Target, a bacterial acyl-CoA thioester hydrolase: MKAKALLSATTELEVQFFDVDSMRVVWHGNYVKYLEVARCELLKLFDYNYLQMEASGYMWPIVDMRIKYVASAKLSEWITIEASLVEYQTRIKIDYIVRDKTTQKILTKAHTIQVAVEMSTGEMSFNTPQCLLDKLAPFLDKE

Starting minibinder, 77 residues: GRREALLAMLREARAVARAALPEIDFYMRWFRRKGELLVEIDLDYRDADGRRQRRTFRSPAEPSDIGLIDDVSIFSN

The predicted pose of the binder on its target:
């Protein structure tokens, strides 16, 4: 089941020696870092990366994360990480697919959910702040 | 303290994940119950013998603890 994305970004990288364990497959913790890189590339598309979030007066903590490791990525393989914005009205939900670049085989599927927290009060917003919706407006008419 | 209990939970979850076969389904979420903020980690995995296992870890938490688990520290080297 895949929700329709408003927009997506893809990051490519080659698995390095420092990314793998003694079995020469990607160490689980490094997938979180790969997801973070891909998330940042997605957020740049609408100019709302972590510096812009801070400047807007909001933090966006991750409150829900799932990572399902389906198959291993190995040393020297190239992978792609596609991050897709699938919810934005009340929270930021991003779906991720990690694939072998050559075969397109799915290696990992994941999601993150972030919610807006007003920095001055510590209060969680039940709706996405207008500042984010304004940045997304150019993309909303392109259904 | 609360932070020490959270770190102990993260270390235990890491130990389970490191001993498991690599095809793991990892799920972490924050939620409130009776006004208390909690973090929960679910691992669905196969142990070294290939048997399907599921472990659930839960700890009280505060929003200031987010940096401890944003990178899913259970997988840190």
């Amino acid at each position: 089941m895949k929700a329709k994305a408003l927009l997506s970004a893809t990051t490519e990288l080659e698995v390095q020696f420092f990314d793998v364990d003694s079995m020469r497959v990607v160490w689980h913790g490094n997938y979180v870092k790969y997801l973070e890189v891909a998330r940042c590339e997605l957020l740049k598309l609408f100019d709302y990366n972590y510096l812009q979030m801070e400047a807007s007066g909001y933090m966006w903590p991750i409150v829900d994360m799932r990572i399902k490791y389906v198959a291993s990525a190995k040393l020297s393989e190239w992978i792609t990480i596609e991050a897709s914005l699938v919810e934005y009205q009340t929270r930021i939900k991003i779906d991720y697919i990690v694939r072998d670049k050559t075969t397109q085989k799915i290696l990992t599927k994941a999601h993150t959910i972030q919610v807006a927290v007003e920095m001055s009060t510590g209060e969680m917003s039940f709706n996405t702040p207008q500042c984010l919706l304004d940045k997304l407006a150019p993309f909303l008419d392109k259904e | 303290g609360r932070r020490e209990a959270l770190l102990a939970m993260l270390r235990e979850a890491r130990a389970v994940a490191r001993a498991a076969l690599p095809e793991i389904d990892f799920y972490m979420r924050w939620f409130r119950r009776k006004g208390e903020l909690l973090v929960e980690i679910d691992l669905d995995y196969r142990d070294a013998d290939g048997r399907r296992q599921r472990r659930t870890f839960r700890s009280p938490a505060e929003p200031s603890d987010i940096g401890l688990i944003d990178d899913v520290s259970i997988f840190s080297n």

The site centred on a target strand running from V63 to Y69, where hydrophobic V63, M65 and I67 alternated with charged D64, R66 and K68. Nearby lay target loop residues W27, P61 and I62, and a helical surface bearing H28, G29, V32, K33, E36 and R39. The binder's first strand paired with the target strand, its residues 24, 26, 28 and 30 forming backbone hydrogen bonds with target Y69, I67, M65 and V63, respectively. All structures and binding effects described here were computed, not measured. Each round applied one or more swaps to the parent sequence, meaning the best binder up to that point.

Round 1 tested P22S/R29Y/F75K/N77S. In the binder, P22 had formed a backbone hydrogen bond to target H28, R29 had rested on target D64, F75 had covered target G29, and N77 had grazed target W27. Swapping in this set was predicted to leave a far weaker binder. No reliable complex was obtained, so the cause stayed unassigned, although putting a charge in place of the F75 ring was a plausible contributor.

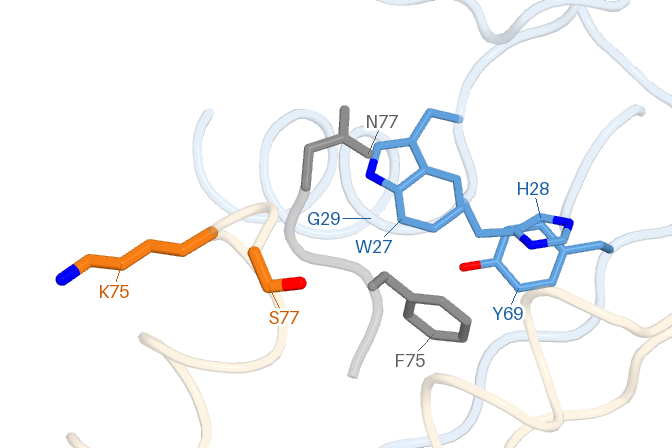
F75K and N77S overlaid on the parent pose near target W27, H28, G29 and Y69, with old side chains gray, new ones orange and target residues blue. Throughout, dashed lines are the polar contacts of just the one model drawn; the text goes by what most predictions agree on, which may be fewer bonds.

Round 2 made the single swap R29Q, at the strand position lying against target D64. Following it, the target was expected to be bound about as well as by the parent sequence, which was kept. Q29 only brushed target V63 and D64, while binder R14 met target W27. The arginine's charge therefore seemed dispensable.

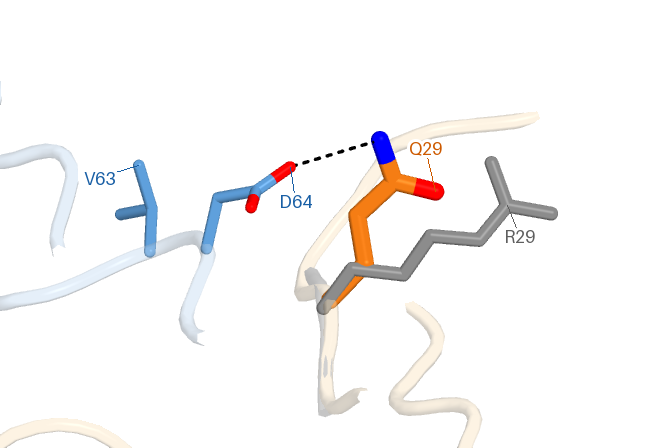
R29Q beside target V63 and D64.

Round 3 introduced I24A, where the isoleucine had leaned on target H28 and paired with the backbone of target Y69. For this variant, predicted binding deteriorated. A24 still touched H28 but lost the backbone pairing. Binder D25 gained a hydrogen bond to the Y69 backbone and lost its salt bridge to target R66, and binder P22 lost its bond to H28. A larger side chain probably helped seat this end of the strand.

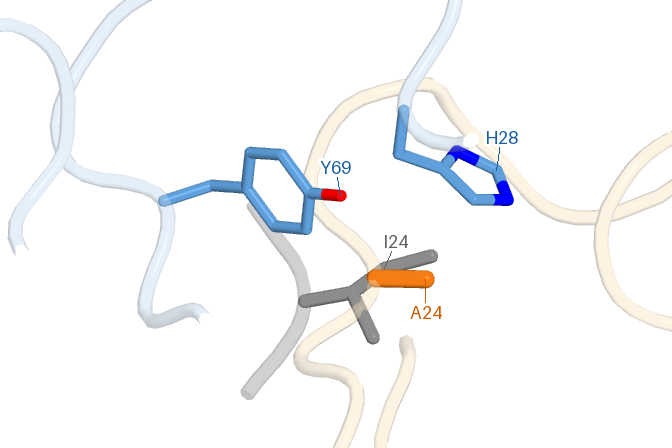
I24A beside target H28 and Y69.

Round 4 combined R29P/E62A/D70L/V72L. Of these binder residues, only R29 had made steady contact, with target D64. In the prediction, the mutant looked like a large step backward, and it could not be placed with confidence. Proline lacks a backbone NH and fits strands poorly, making it the likeliest cause, though it was not tested alone.

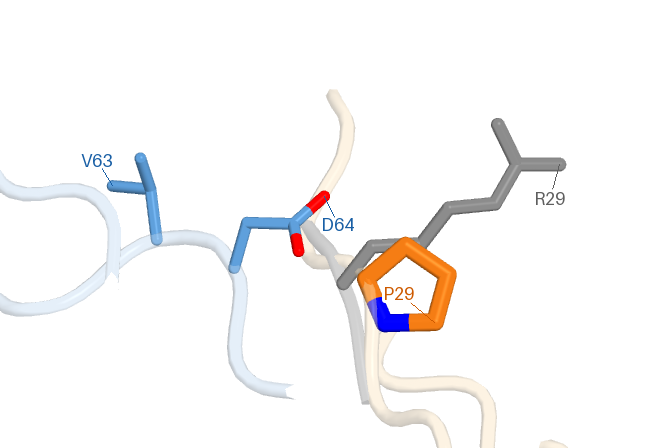
R29P beside target V63 and D64.

Round 5 examined R18V/D70I. Binder R18, in the first helix, had lain against target W27, whereas loop residue D70 had no lasting partner. Computed binding was diminished by the pair. No dependable pose emerged to explain this; a short, branched valine might have failed to reach the tryptophan, but its effect could not be separated from that of D70I.

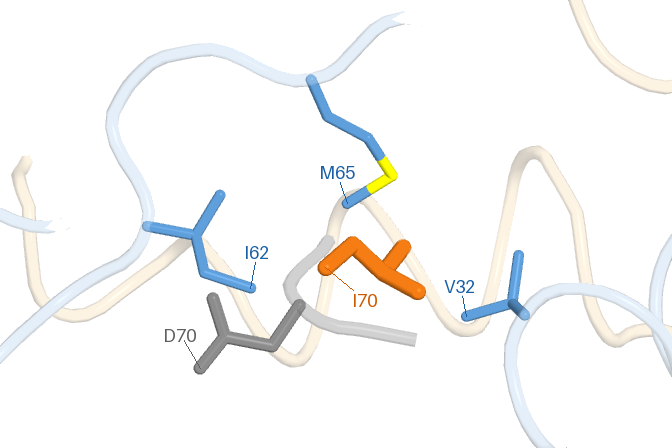
D70I overlaid on the parent pose near target V32, I62 and M65.

Round 6 paired D44E/V72L, in the binder's second strand and third helix, neither position being in steady contact with the target. Swapping them in was predicted to leave an about equally good binder, and they were not kept. Neither new residue engaged the target. Elsewhere, binder R14 reached target W27, and binder D70 touched target I62 and hydrogen-bonded to its backbone, without evident benefit.

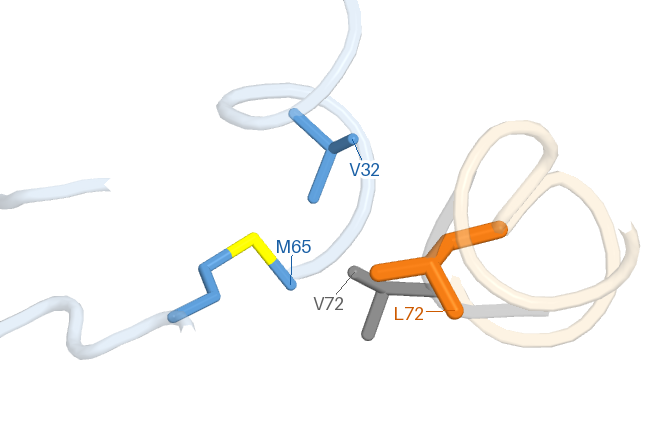
V72L near target V32 and M65.

Round 7 placed P22M in the loop before the binder's first strand, where the proline backbone had bonded to target H28. Following the swap, the target was expected to be bound less well than by the parent sequence. M22 merely skimmed H28, without the hydrogen bond. Proline's rigidity may have held the loop in a shape that flexible methionine did not maintain.

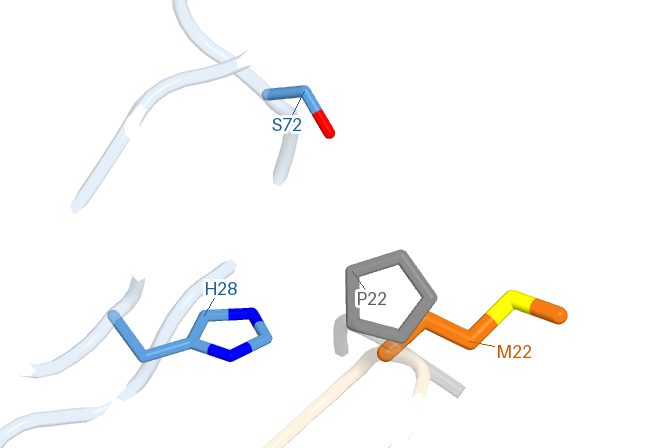
P22M near target H28 and S72.

Round 8 took V72L alone, replacing a valine that had no consistent target contact. For this variant, modelled binding persisted essentially unchanged, and the valine stayed. This time L72 settled against target V32 and K33, and binder R14 again met target W27. Extra aliphatic contact at this spot apparently counted for little.

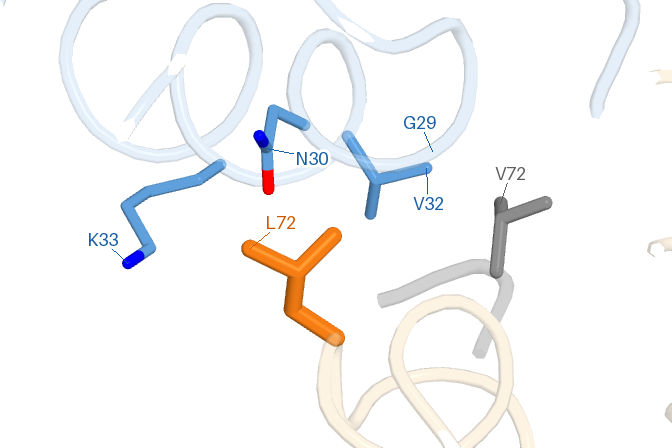
V72L near target G29, N30, V32 and K33, with the parent binder overlaid on the new pose.

Round 9 tried D70Y, at a binder loop aspartate with no stable partner on the target. By computation, the mutant looked like a wash, and it was set aside. Y70 lay against target I62, suggesting that there was room for a ring but little to gain from one.

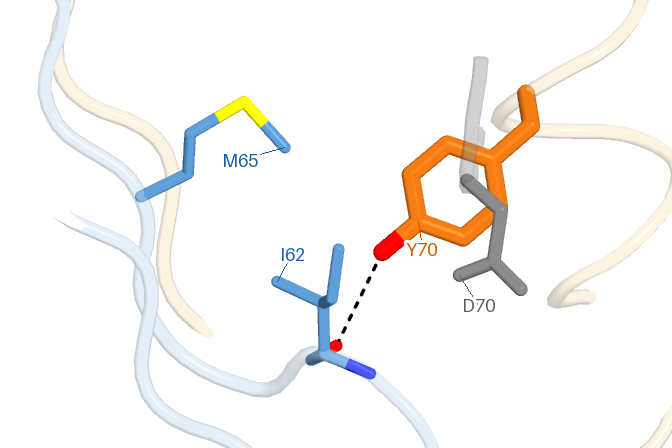
D70Y near target I62 and M65.

Round 10 examined Y27R/S76E. Binder Y27 had hydrogen-bonded to target D64 and lain across target D64, M65 and R66, while S76 had only grazed target W27. Predicted binding was enhanced, and the variant became the parent sequence. R27 formed a salt bridge with D64 and still rested on R66, whereas E76 remained at the fringe of W27. Pairing a positive charge with the target's aspartate was the more likely source of the gain, although neither swap was isolated.

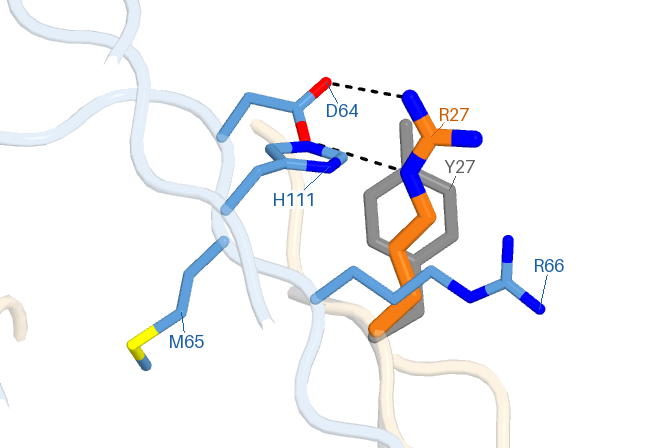
Y27R among target D64, M65, R66 and H111.

Round 11 made I24L, at the residue that touched target H28 and paired with the backbone of target Y69. Swapping in leucine was predicted to give a stronger binder, and it was carried forward. L24 kept both interactions and also nestled against Y69. Binder A17 gained a backbone hydrogen bond to H28 and binder F75 reached target W27, although binder D71 now sat near the like-charged target E36. Moving the side-chain branch one carbon outward probably improved the fit while preserving the bulk that alanine had lacked.

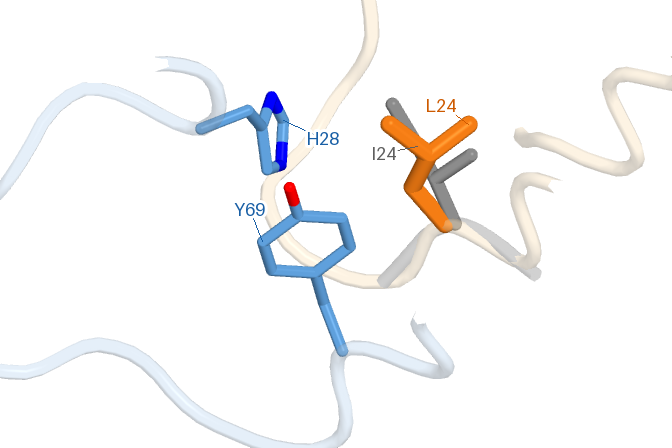
I24L beside target H28 and Y69.

Round 12 introduced D25R, where the aspartate had formed a salt bridge with target R66 and lain against target K68. Following the swap, the target was expected to be bound far more weakly than by the parent sequence. R25 sat close to both positive residues, and binder R27 now also faced the charge of R66. Attraction had most likely turned into repulsion in the middle of a basic patch.

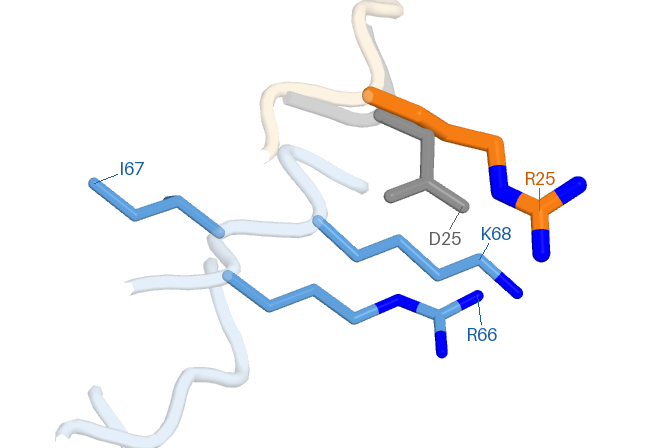
D25R opposite target R66, I67 and K68.

Round 13 combined F26E/V72W. Binder F26 had covered target M65 and I67 while pairing with the I67 backbone, and V72 had lightly touched target V32, K33 and E36. For this variant, computed binding deteriorated. E26 kept the backbone pairing and hydrogen-bonded to target Y69 but lost the hydrophobic packing, while W72 rested on V32. The pose shifted, so that binder A17, P22 and L24 lost their interactions with target H28, as binder L21 moved onto H28 and Y69 and binder E76 onto target W27. A carboxylate on the strand's nonpolar face was the probable cause, though the tryptophan may have contributed.

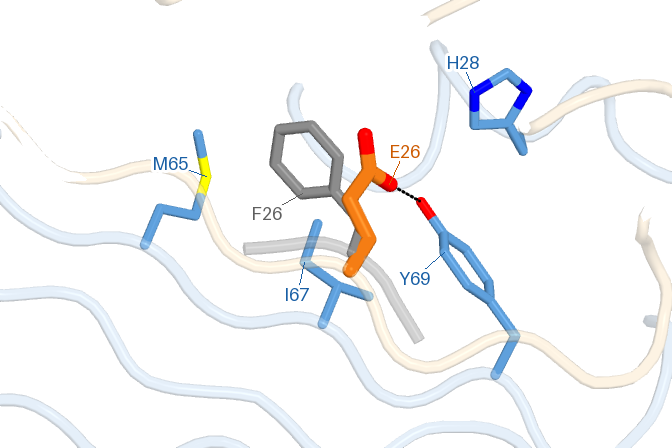
F26E among target H28, M65, I67 and Y69.

Round 14 tested F75V in the binder's third helix, where the ring had spanned target W27, G29 and V32. In the model, the mutant looked like a step backward. V75 retained G29 and V32 but no longer reached W27. Because glycine has no side chain, the surface around G29 probably called for a large, flat residue to cover it.

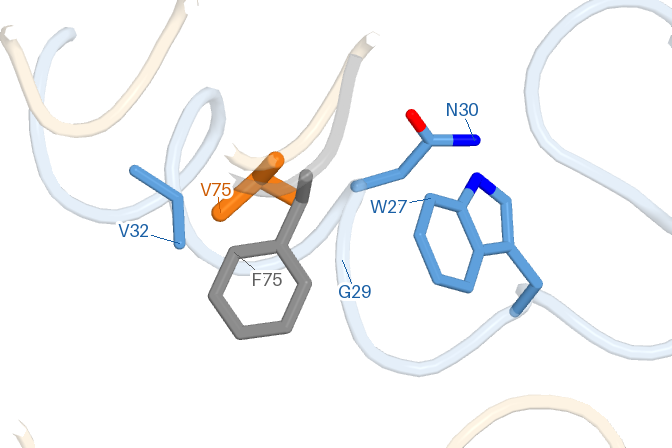
F75V near target W27, G29, N30 and V32.

Round 15 examined L24P/V72A. Binder L24 had contacted target H28 and Y69 and paired with the Y69 backbone, while V72 had skirted target V32, K33 and E36. Predicted binding was greatly diminished. P24 made only glancing contact with target H28, I67 and Y69, and A72 touched K33. Binder P22 lost its bond to H28 and binder D71 left V32 and E36, while binder E23 moved onto H28 and Y69 and binder D70 bonded to the backbone of target I62. Proline cannot donate a backbone hydrogen bond, so broken strand pairing was the likely explanation, with the share of V72A unresolved.

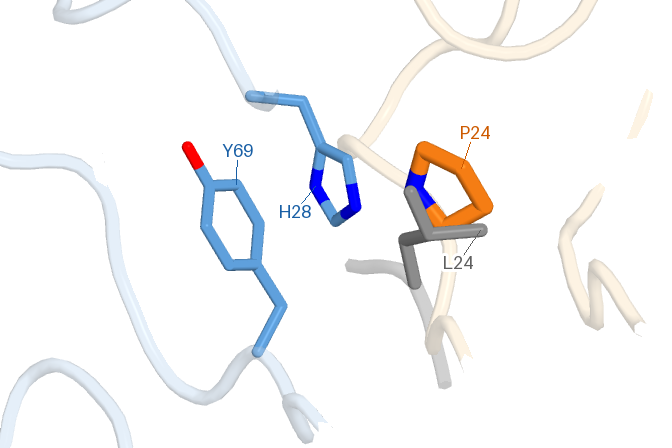
L24P beside target H28 and Y69.

Round 16 combined E23L/D71F/I74F/N77M. Binder D71 had lain against target V32, I62 and M65, forming a salt bridge with target R39 but sitting near acidic target E36. The others had made only faint contact: E23 with target Y69 and V70, I74 with target M65, and N77 with target W27. Swapping in the set was predicted to yield a stronger binder, which became the parent sequence.

F71 covered target I62, V63 and M65, and L23 lay on target H28 and Y69, while F74 and M77 had no steady contact. Binder V72 settled on target V32 and binder E76 formed a salt bridge with target K33. Meanwhile, binder P22 lost its bond to H28, and L24 gave up its packing on H28 and Y69. Better matching of nonpolar surfaces at binder positions 23 and 71 plausibly outweighed the losses, but no single swap could be credited.

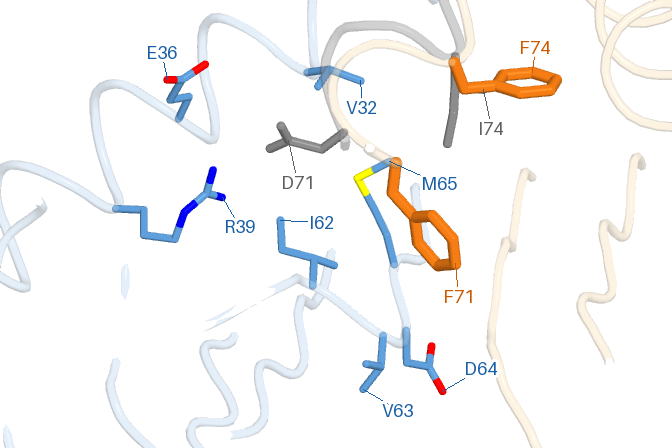
D71F and I74F near target V32, E36, R39, I62, V63, D64 and M65.

Round 17 made F26G, at the binder residue that sat on target M65 and I67 and paired with the I67 backbone. Following the swap, the target was expected to be bound far less well than by the parent sequence. No trustworthy pose was found. Glycine presumably both removed the hydrophobic cover and loosened the strand, consistent with the earlier variant containing F26E.

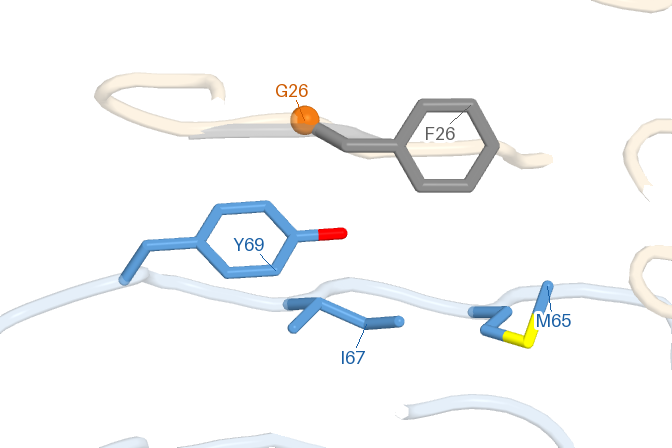
F26G overlaid on the parent pose near target M65, I67 and Y69.

The best design overall was that of round 16, carrying E23L/I24L/Y27R/D71F/I74F/S76E/N77M. It ranked far above the start in predicted binding, and its interface was modelled with confidence.

Its sequence: GRREALLAMLREARAVARAALPLLDFRMRWFRRKGELLVEIDLDYRDADGRRQRRTFRSPAEPSDIGLIDFVSFFEM

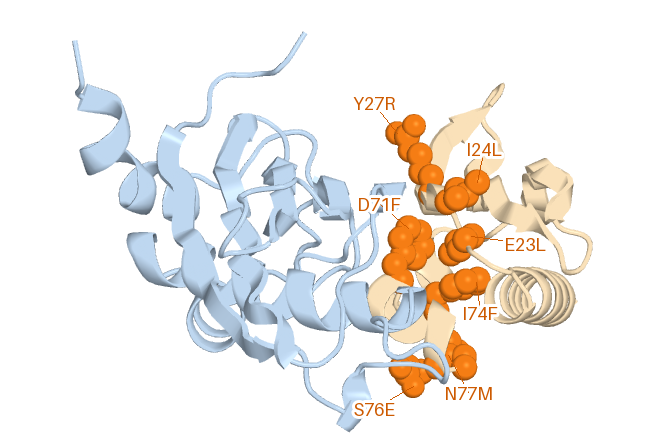
The whole final complex, with the target pale blue, the binder pale orange and side chains that differ from the start as orange spheres.

Taken together, the predictions favored a binder strand paired with target V63 to Y69 through positions 24, 26, 28 and 30, with side chains matched to each face. Leucine was the best residue tried at binder position 24, and phenylalanine at 26 suited target M65 and I67. On the charged face, the preferred designs set an acid at binder position 25 opposite target R66 and K68, and an arginine at 27 opposite target D64.

Around the strand, the predictions favored a large aromatic at binder position 75, over target W27, G29 and V32, and proline at 22. With support only from combined swaps, they also favored keeping binder R18 against target W27, and placing nonpolar residues at 23, on target H28 and Y69, and at 71, on target I62, V63 and M65. The single swaps at binder positions 29, 70 and 72 made little difference. The features to avoid, judging by the variants predicted to bind more weakly, were proline or glycine within the pairing strand, a positive charge at 25, charged residues at 26 or 75, and smaller side chains at 24 or 75.